# Designing a minibinder against a putative pre-16S rRNA nuclease

The target is a putative pre-16S rRNA nuclease from Planctomycetia, possibly one domain of it.

Target sequence: MSDATPSVLPASGRLAGIDYGTVRIGVAISDPSQMLSSPLENYNRGDLKADERFFRRLVEEERLVGFVVGLPIHLDGSESQKSTEARTFGDWLQQLTNLPVVYYDERFTSLEAGRLLEGARLTKKKRKQRLDKLAAQILLAGYLESSRRHEAAQGLDDRPSG

Starting binder, 68 residues: EDLLSRYTIRVFIEPAERGRYRLEVFVHRKGDDDPINMFEGQITREQIESQLRYVAREIIKFIRKENQ

Backbone model:
């Protein structure tokens, strides 16, 4: 049997989007049909046991089926130190929860970020402040959109349905 | 107590690519221009009702938790 390394998440059930940080971890959640995303919590990290309790409880309460962990990769495609730490954290989540984890390149979220911030009717000044609070939702939204495009292409002999 | 009267909910449904619709819902405390919660995604026309029901349930749950 393959291990959890193949990056395939269940096609339905709630996913959590993870914006890794050393002090705080942003958490977003999907609906069970994986159509919508929303912010859930900015978790202030504690010691190891506190972090373990938080994520185990999150899995149980939200009935999660998997995680999407954002990778803050440099624009040139090279790994940042933060991106490496995010991978280590995602691996820890998989071991802790026994749920699949996929990694999502955050370089491809800027259009979705713009739409969310524009819909909220935020000025340019407030957009910067809000981006830090919405990072997990933005990466999860980007993943869900990319997943829908991949799914549609497979169902239609690799041609876009549009 | 009428907890809903303390909030404004903005709902946007607009055509998107390939026959889908973008659903965006923003929750504000009354008088606050910055949303405190939001939902966003692309859905089919047939999913609009079910997804609005899902969001409504989540908003009610969120508001109750905020007022505990």
């Amino acid at each position: 049997m393959s291990d959890a390394t193949p990056s395939v998440l269940p096609a339905s059930g709630r996913l959590a989007g993870i914006d890794y940080g050393t002090v705080r971890i942003g958490v977003a959640i999907s609906d069970p049909s994986q159509m919508l995303s929303s912010p859930l919590e900015n978790y202030n990290r504690g010691d190891l046991k506190a972090d373990e309790r938080f994520f185990r409880r999150l899995v149980e309460e939200e009935r999660l089926v998997g995680f999407v962990v954002g990778l803050p990769i440099h624009l040139d495609g090279s790994e940042s130190q933060k991106s490496t730490e995010a991978r280590t954290f995602g691996d820890w989540l998989q071991q802790l929860t026994n749920l699949p984890v996929v990694y999502y390149d955050e370089r491809f979220t800027s259009l979705e970020a713009g739409r969310l911030l524009e819909g909220a009717r935020l000025t340019k000044k407030k957009r910067k402040q809000r981006l830090d609070k919405l990072a997990a939702q933005i990466l999860l939204a980007g993943y869900l959109e990319s997943s829908r495009r991949h799914e549609a292409a497979q169902g239609l002999d690799d041609r876009p349905s549009g | 107590e009428d907890l809903l009267s303390r909030y404004t909910i903005r709902v946007f449904i607009e055509p998107a690519e390939r026959g889908r619709y973008r659903l965006e819902v923003f929750v504000h405390r009354k008088g606050d221009d910055d949303p405190i919660n939001m939902f966003e995604g692309q859905i089919t026309r047939e999913q609009i009702e079910s997804q609005l029901r899902y969001v409504a349930r989540e908003i009610i749950k969120f508001i109750r938790k905020e007022n505990q």

Every structure and every verdict on binding below is computed; nothing was measured in a laboratory.

## Strand 1, strand 2 and the helix

Problem: R10 lies on the binder's strand 1. What happens if this long, charged side chain becomes a broad aromatic one, R10W?

Solution: The design is predicted to bind much worse than its parent, here the starting design, which stays in place. R10's side chain hydrogen-bonds to the backbone of the target's G119 and packs against R121, despite the like charges. W10 makes no lasting contact. Nearby, the binder's P35 loses its backbone hydrogen bond to R130, and both P35 and F26 lose their packing on A120. The bulky ring probably fits poorly here and disturbs its neighbors.

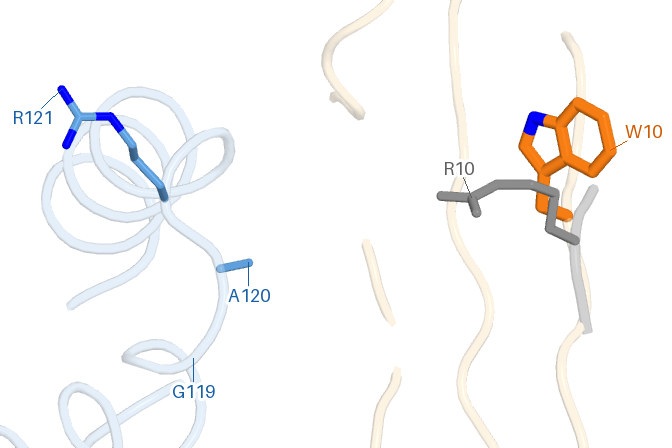
R10W is shown with the old side chain in gray, the new one in orange and the target's G119, A120 and R121 in blue. Dashes in these pictures mark polar contacts in a single prediction; the text follows the consensus of the predictions, so the two can differ.

Problem: F26, on strand 2, is a large aromatic residue. Does the interface need its ring, or will the small side chain of F26A do?

Solution: The change makes almost no difference to predicted binding, and the parent is kept. F26 packs on the target's G119 and A120, while A26 reaches nothing steadily. The binder's P35 also loses its packing on A120, and M38 its packing on L134. Losing this much contact would usually cost something, and the contacts don't show what makes up for it.

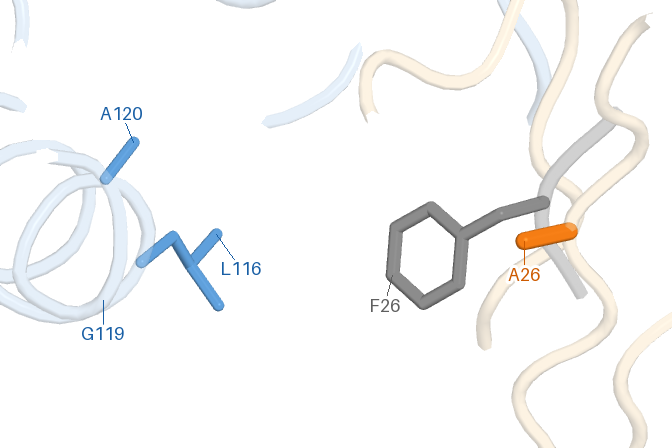
F26A is shown beside the target's L116, G119 and A120.

Problem: Y54 sits on the binder's helix 1. Can a flexible, greasy side chain stand in for its ring and hydroxyl, as in Y54M?

Solution: This is a far poorer predicted binder, so Y54 stays. The tyrosine does two jobs at once: it hydrogen-bonds to the target's R14 and packs on D31, P32 and L36. The model can't place M54 with any confidence. Methionine has neither a hydroxyl nor an aromatic ring, which probably explains much of the loss.

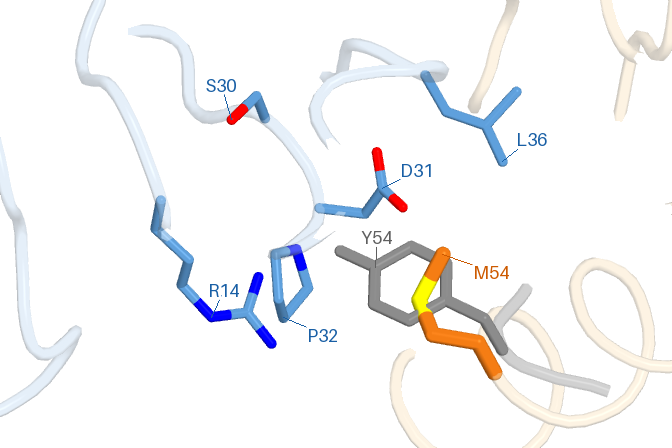
Y54M is shown beside the target's R14, S30, D31, P32 and L36.

## Strand 3, a loop and the far part of the helix

Problem: E40, on strand 3, is negatively charged. How does the design fare when a small hydrophobic side chain replaces it, E40V?

Solution: It is a better predicted binder, and E40V is carried forward into the new parent. E40 packs on the target's L116 but also sits close to E112, another negative charge. V40 keeps the packing on L116, and the backbone-to-backbone hydrogen bond with S37 survives. The gain probably comes from removing the repulsion while keeping a greasy surface against leucine.

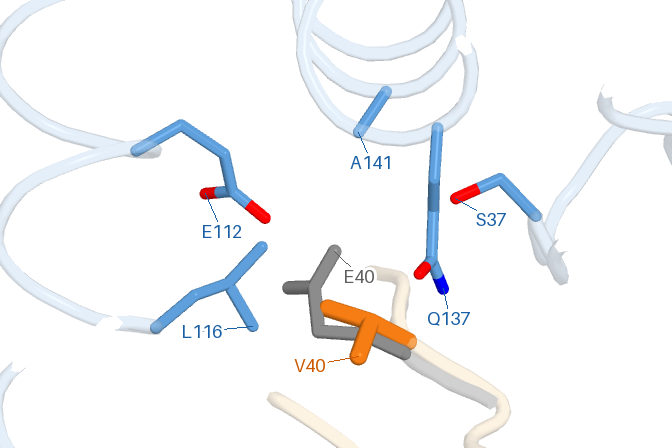
E40V is shown beside the target's S37, E112, L116, Q137 and A141.

Problem: R18 lies in a binder loop. Does trimming its side chain away entirely, R18G, change anything?

Solution: Predicted binding is essentially unchanged, and the parent remains. R18 makes only a slight contact with the target's R149, and G18 makes no steady one. Since both arginines are positive, there was probably little attraction to lose.

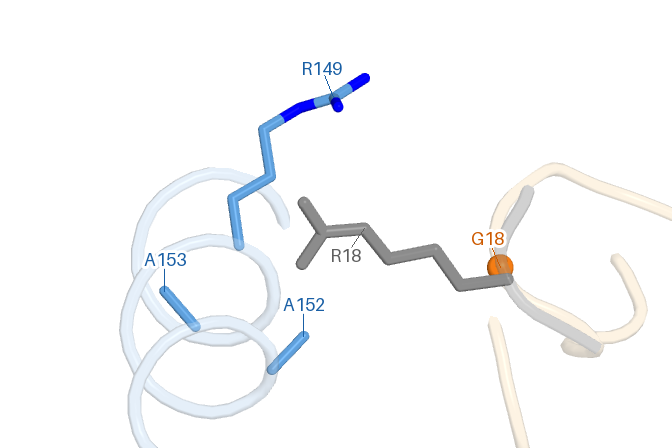
R18G is shown beside the target's R149, A152 and A153.

Problem: E58 is further along helix 1. Does its negative charge matter, or only its shape? E58Q removes the charge and keeps nearly the same size.

Solution: The two designs are predicted to bind about equally well, so the parent is kept. Both E58 and Q58 only graze the target's R14. Opposite charges could attract here, but the contact is so slight that the charge itself probably counts for little.

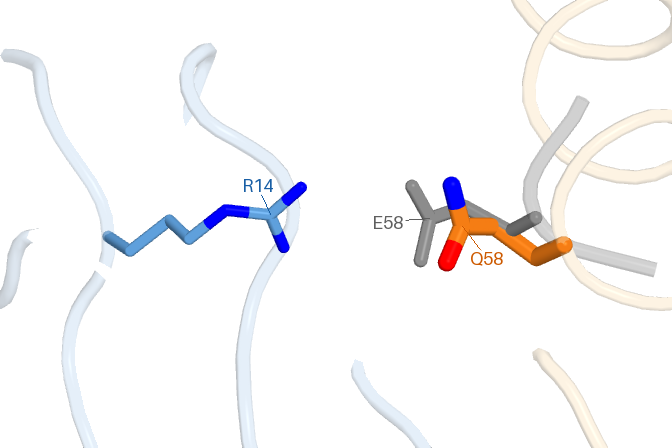
E58Q is shown beside the target's R14.

## The target's arginines and the helix near R14

Problem: R20, on strand 2, faces a positively charged part of the target. What does reversing its charge do, R20E?

Solution: The change leaves predicted binding about where it was, and R20 stays in the parent. R20 sits close to the target's R148, like charge near like charge. E20 has the opposite charge, which should suit R148 better, yet it touches that residue only lightly. The contact is probably too weak for the better match to pay off.

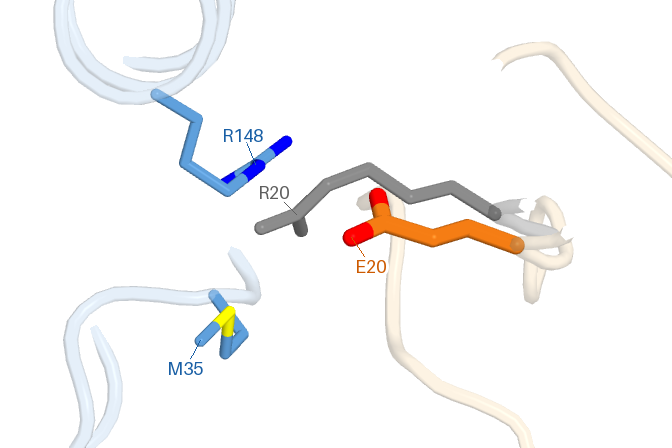
R20E is shown beside the target's M35 and R148.

Problem: Back at position 58 on helix 1, how does a greasy side chain do, E58L?

Solution: It is a much poorer predicted binder, and the parent keeps E58. The slight contact with the target's R14 disappears, and the binder's Y54 no longer packs on L36. A hydrophobic side chain gains nothing beside a charged arginine, but the larger harm may come through Y54, whose own replacement is also predicted to be costly.

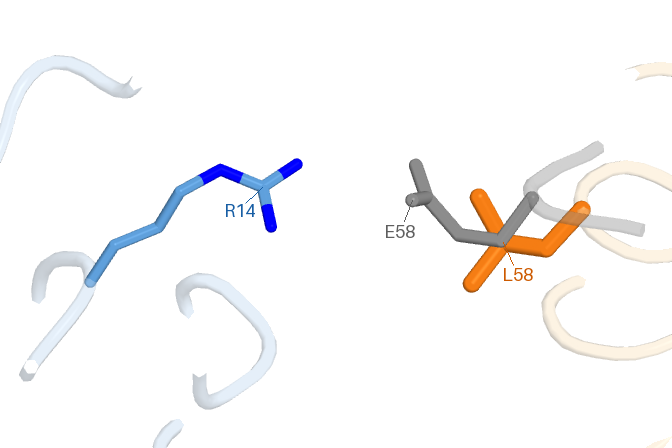
E58L is shown beside the target's R14.

Problem: E17, on strand 1, is another acid near the target's arginines. What if it becomes an arginine itself, E17R?

Solution: Predicted binding barely moves, and the parent is unchanged. E17 forms a salt bridge with the target's R149, while R17 has no steady contact with the target. That the loss of an ion pair costs so little suggests this one adds little to the predicted binding.

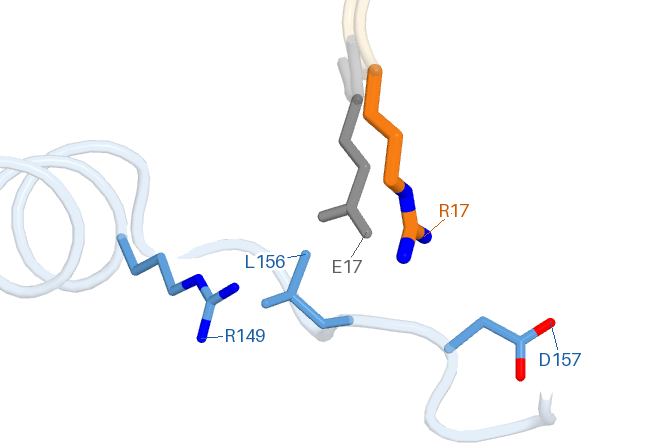
E17R is shown beside the target's R149, L156 and D157.

## The middle of strand 3 and its surroundings

Problem: M38 sits in the middle of strand 3. Is this a place for a greasy side chain or a polar one of similar length, M38Q?

Solution: The design is predicted to bind better, and M38Q joins E40V in the parent. M38 packs on the target's L134 and Q137. Q38 gives up that packing for side-chain hydrogen bonds to R130 and Q137, and the backbone hydrogen bond to Q137 remains. With two polar partners in reach, an amide probably suits the spot better than a thioether.

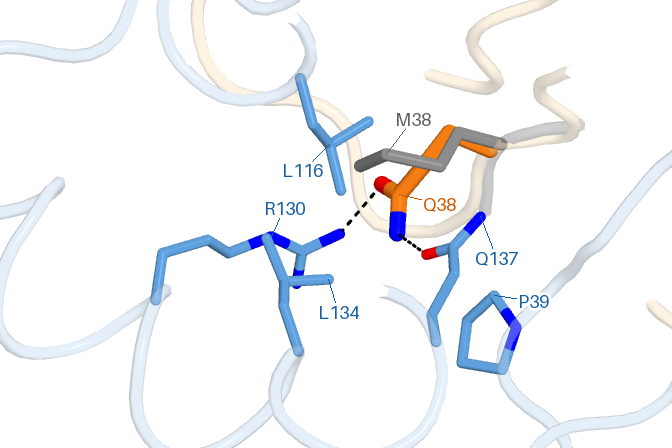
M38Q is shown beside the target's P39, L116, R130, L134 and Q137.

Problem: R22, on strand 2, lies between target residues of both charges. Can an acid take its place, R22D?

Solution: This design is about as good a predicted binder as the parent, which is retained. R22 pairs with the target's E112 and packs on R115, although R115 carries the same charge. D22 pairs with R115 instead. Elsewhere, the binder's K61 gains a salt bridge with the target's E62, and E17 loses its own with R149. One ion pair seems to replace another at no net gain.

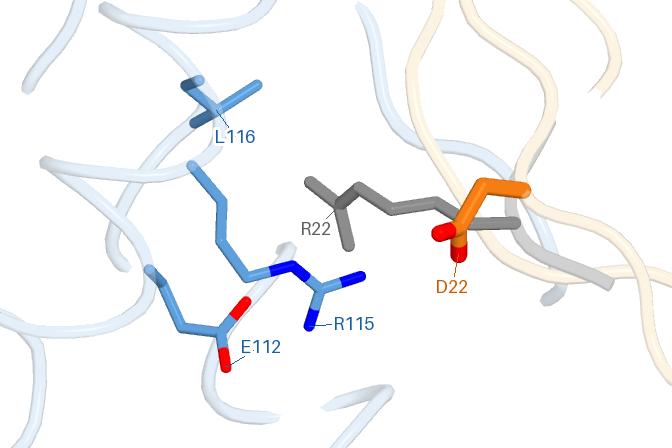
R22D is shown beside the target's E112, R115 and L116.

Problem: Does position 58 on the helix have room for a large aromatic side chain, E58Y?

Solution: The design is predicted to bind much worse, and E58 stays. Y58 brushes against the target's R14, I29, S38 and L40 without settling on any of them. The binder's V40 gains packing on Q137, but Y54 again loses its packing on L36, and E17 loses its salt bridge with R149. E17R shows that last loss can be tolerated, so the disturbance at Y54 is the likelier cause.

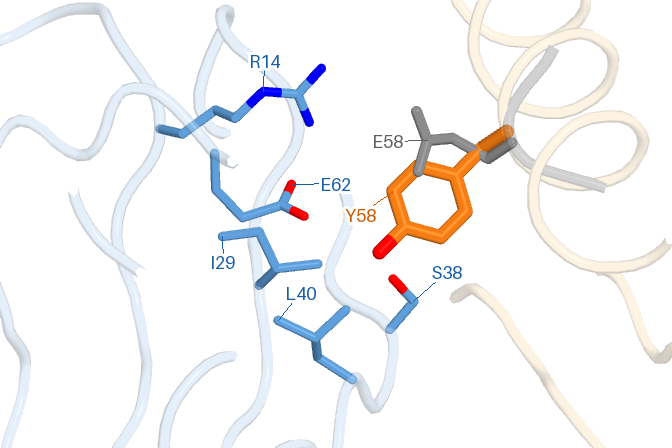
E58Y is shown beside the target's R14, I29, S38, L40 and E62.

Problem: Q42, on strand 3, is neutral and sits among charged target residues. Does a negative charge help there, Q42D?

Solution: There is no real change in predicted binding, and the parent keeps Q42. The glutamine only skims M35, R115, E145 and R148. D42 forms a salt bridge with R115 but also comes close to E145, which is negative too. Attraction and repulsion may roughly cancel.

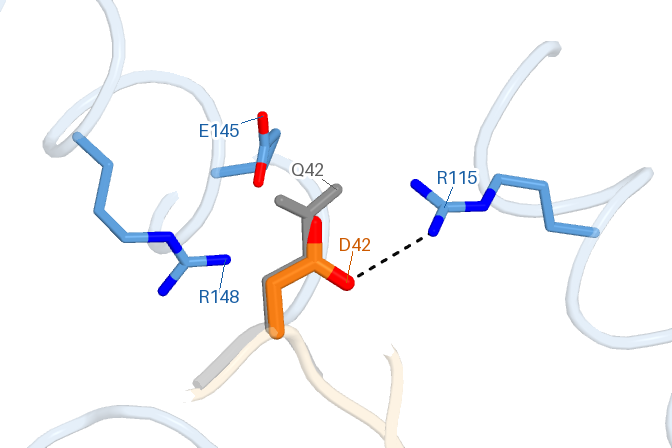
Q42D is shown beside the target's R115, E145 and R148.

## Position 38, and the edges around it

Problem: Position 38 now holds glutamine. Would a longer, positively charged side chain serve as well, Q38R?

Solution: The design is a far poorer predicted binder, so Q38 stays. Q38's hydrogen bonds to the target's R130 and Q137 are lost, including the one from its backbone. R38 packs on L134 and Q137 and hydrogen-bonds to the backbone of L116, but it sits near R130. Two positive charges side by side probably add to the cost.

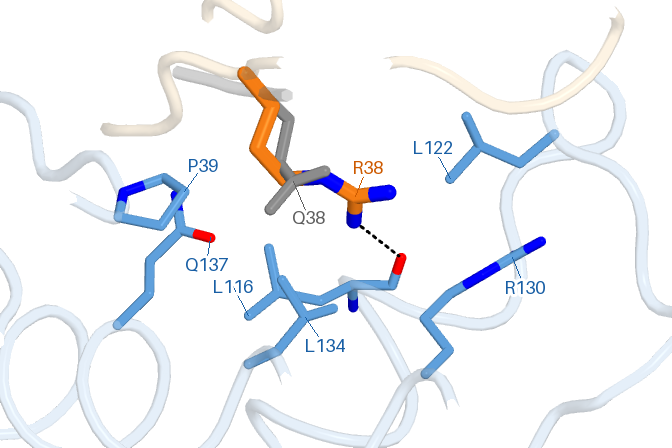
Q38R is shown beside the target's P39, L116, L122, R130, L134 and Q137.

Problem: What if position 38 gives up polarity for greasy contact, Q38L?

Solution: It is predicted to bind worse than the parent, though not drastically, and Q38 is kept. L38 packs on the target's P39, L116, L134 and Q137, and its backbone still hydrogen-bonds to Q137. What it can't do is hydrogen-bond through its side chain to R130 and Q137. The broader packing apparently doesn't make up for that.

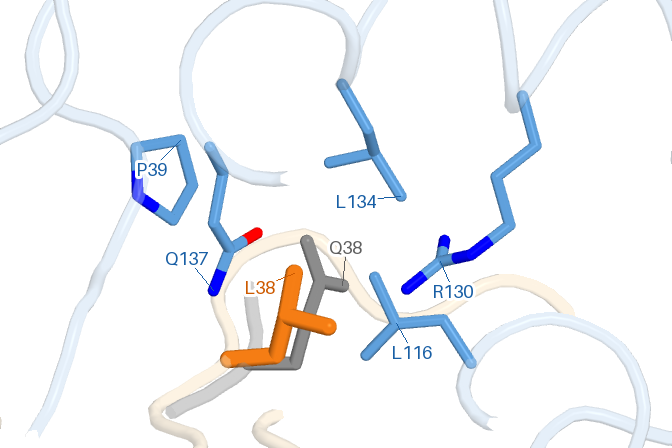
Q38L is shown beside the target's P39, L116, R130, L134 and Q137.

Problem: E58D keeps the acid on the helix but shortens it. Is the charge enough?

Solution: No: predicted binding is much worse, and the parent stands. D58 still grazes the target's R14, but the binder's Y54 loses its packing on L36 and E17 its salt bridge with R149. Because uncharged Q58 is tolerated and charged D58 is not, side-chain length probably matters more than charge. The slight direct contact doesn't explain so large a drop.

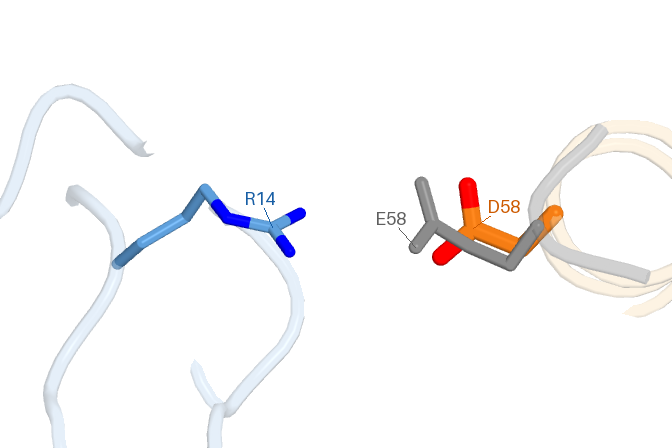
E58D is shown beside the target's R14.

Problem: At position 42 on strand 3, can an aromatic side chain find a better hold, Q42Y?

Solution: It is neither a better nor a poorer predicted binder to any clear degree, so Q42 remains. Y42 hydrogen-bonds to the target's R115 and packs on E145, where Q42 made only glancing contacts. The contacts look richer, but they don't show why this brings no benefit.

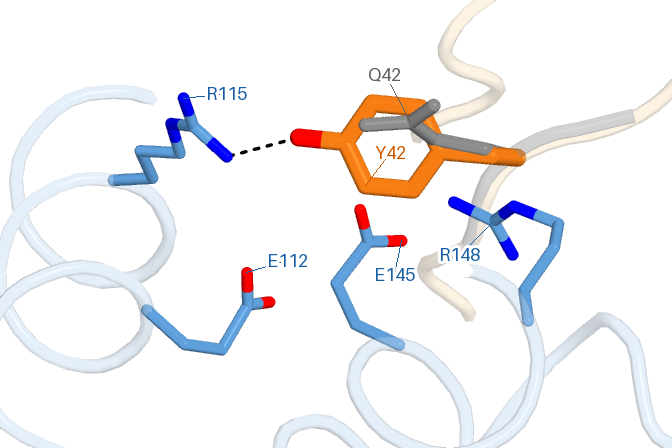
Q42Y is shown beside the target's E112, R115, E145 and R148.

Problem: Tyrosine offers both a ring and a hydroxyl. Does that combination suit position 38, Q38Y?

Solution: This design is predicted to bind far worse, and Q38 is kept. Y38 packs on the target's P39, L134 and Q137 and still hydrogen-bonds to Q137 through its side chain. It loses the hydrogen bond to R130 and the backbone one to Q137. The ring is probably too bulky to keep the glutamine's full set of bonds.

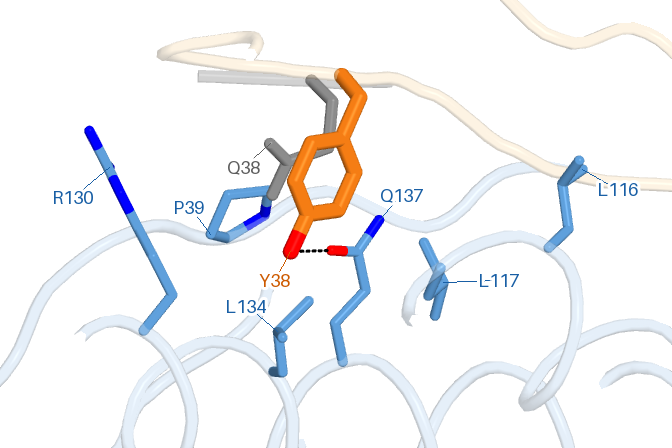
Q38Y is shown beside the target's P39, L116, L117, R130, L134 and Q137.

Problem: E24, on strand 2, is an acid at the edge of the contact. What does the opposite charge do there, E24R?

Solution: Predicted binding stays about the same, and the parent is unchanged. E24 lightly touches the target's R115 and G119, and R24 touches those and E118 just as lightly. Elsewhere, R10's side chain regains a hydrogen bond to the backbone of G119, and Q51 packs on M35. Neither seems to add much, perhaps because R24 also brings a positive charge near R115.

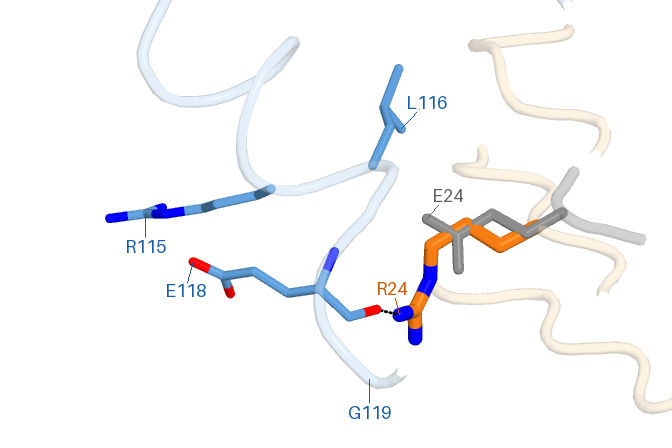
E24R is shown beside the target's R115, L116, E118 and G119.

## The best design and what the target wants

The best design is the starting binder with E40V + M38Q, and it is predicted to bind better than the start.

Final binder sequence: EDLLSRYTIRVFIEPAERGRYRLEVFVHRKGDDDPINQFVGQITREQIESQLRYVAREIIKFIRKENQ

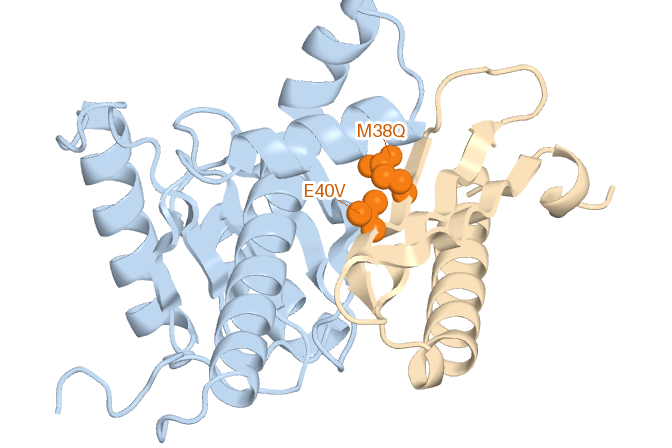
The whole final complex has the target in pale blue, the binder in pale orange and the side chains changed from the start as orange spheres.

The predictions favor a binder that treats the target's surface as a few demanding spots among many forgiving ones. On strand 3, position 40 favors a small hydrophobic side chain against L116, with no negative charge near E112. Position 38 favors glutamine, the only side chain tried that hydrogen-bonds to both R130 and Q137. Leucine, arginine and tyrosine all fall short there, even though each packs on L134 and Q137.

On the helix, position 54 favors tyrosine, which combines a hydrogen bond to R14 with packing on D31, P32 and L36. Only methionine was tried against it. Position 58 favors glutamate or glutamine. Aspartate, leucine and tyrosine there all go with Y54 losing its packing on L36, though that link is an inference.

Near the target's arginines, extra charge pairing buys little: changes at positions 17, 18, 20, 22, 24 and 42 leave predicted binding about level. Position 26 also tolerates a much smaller side chain. At position 10, tryptophan is best avoided, though its neighbors shift too, so the exact cause stays open.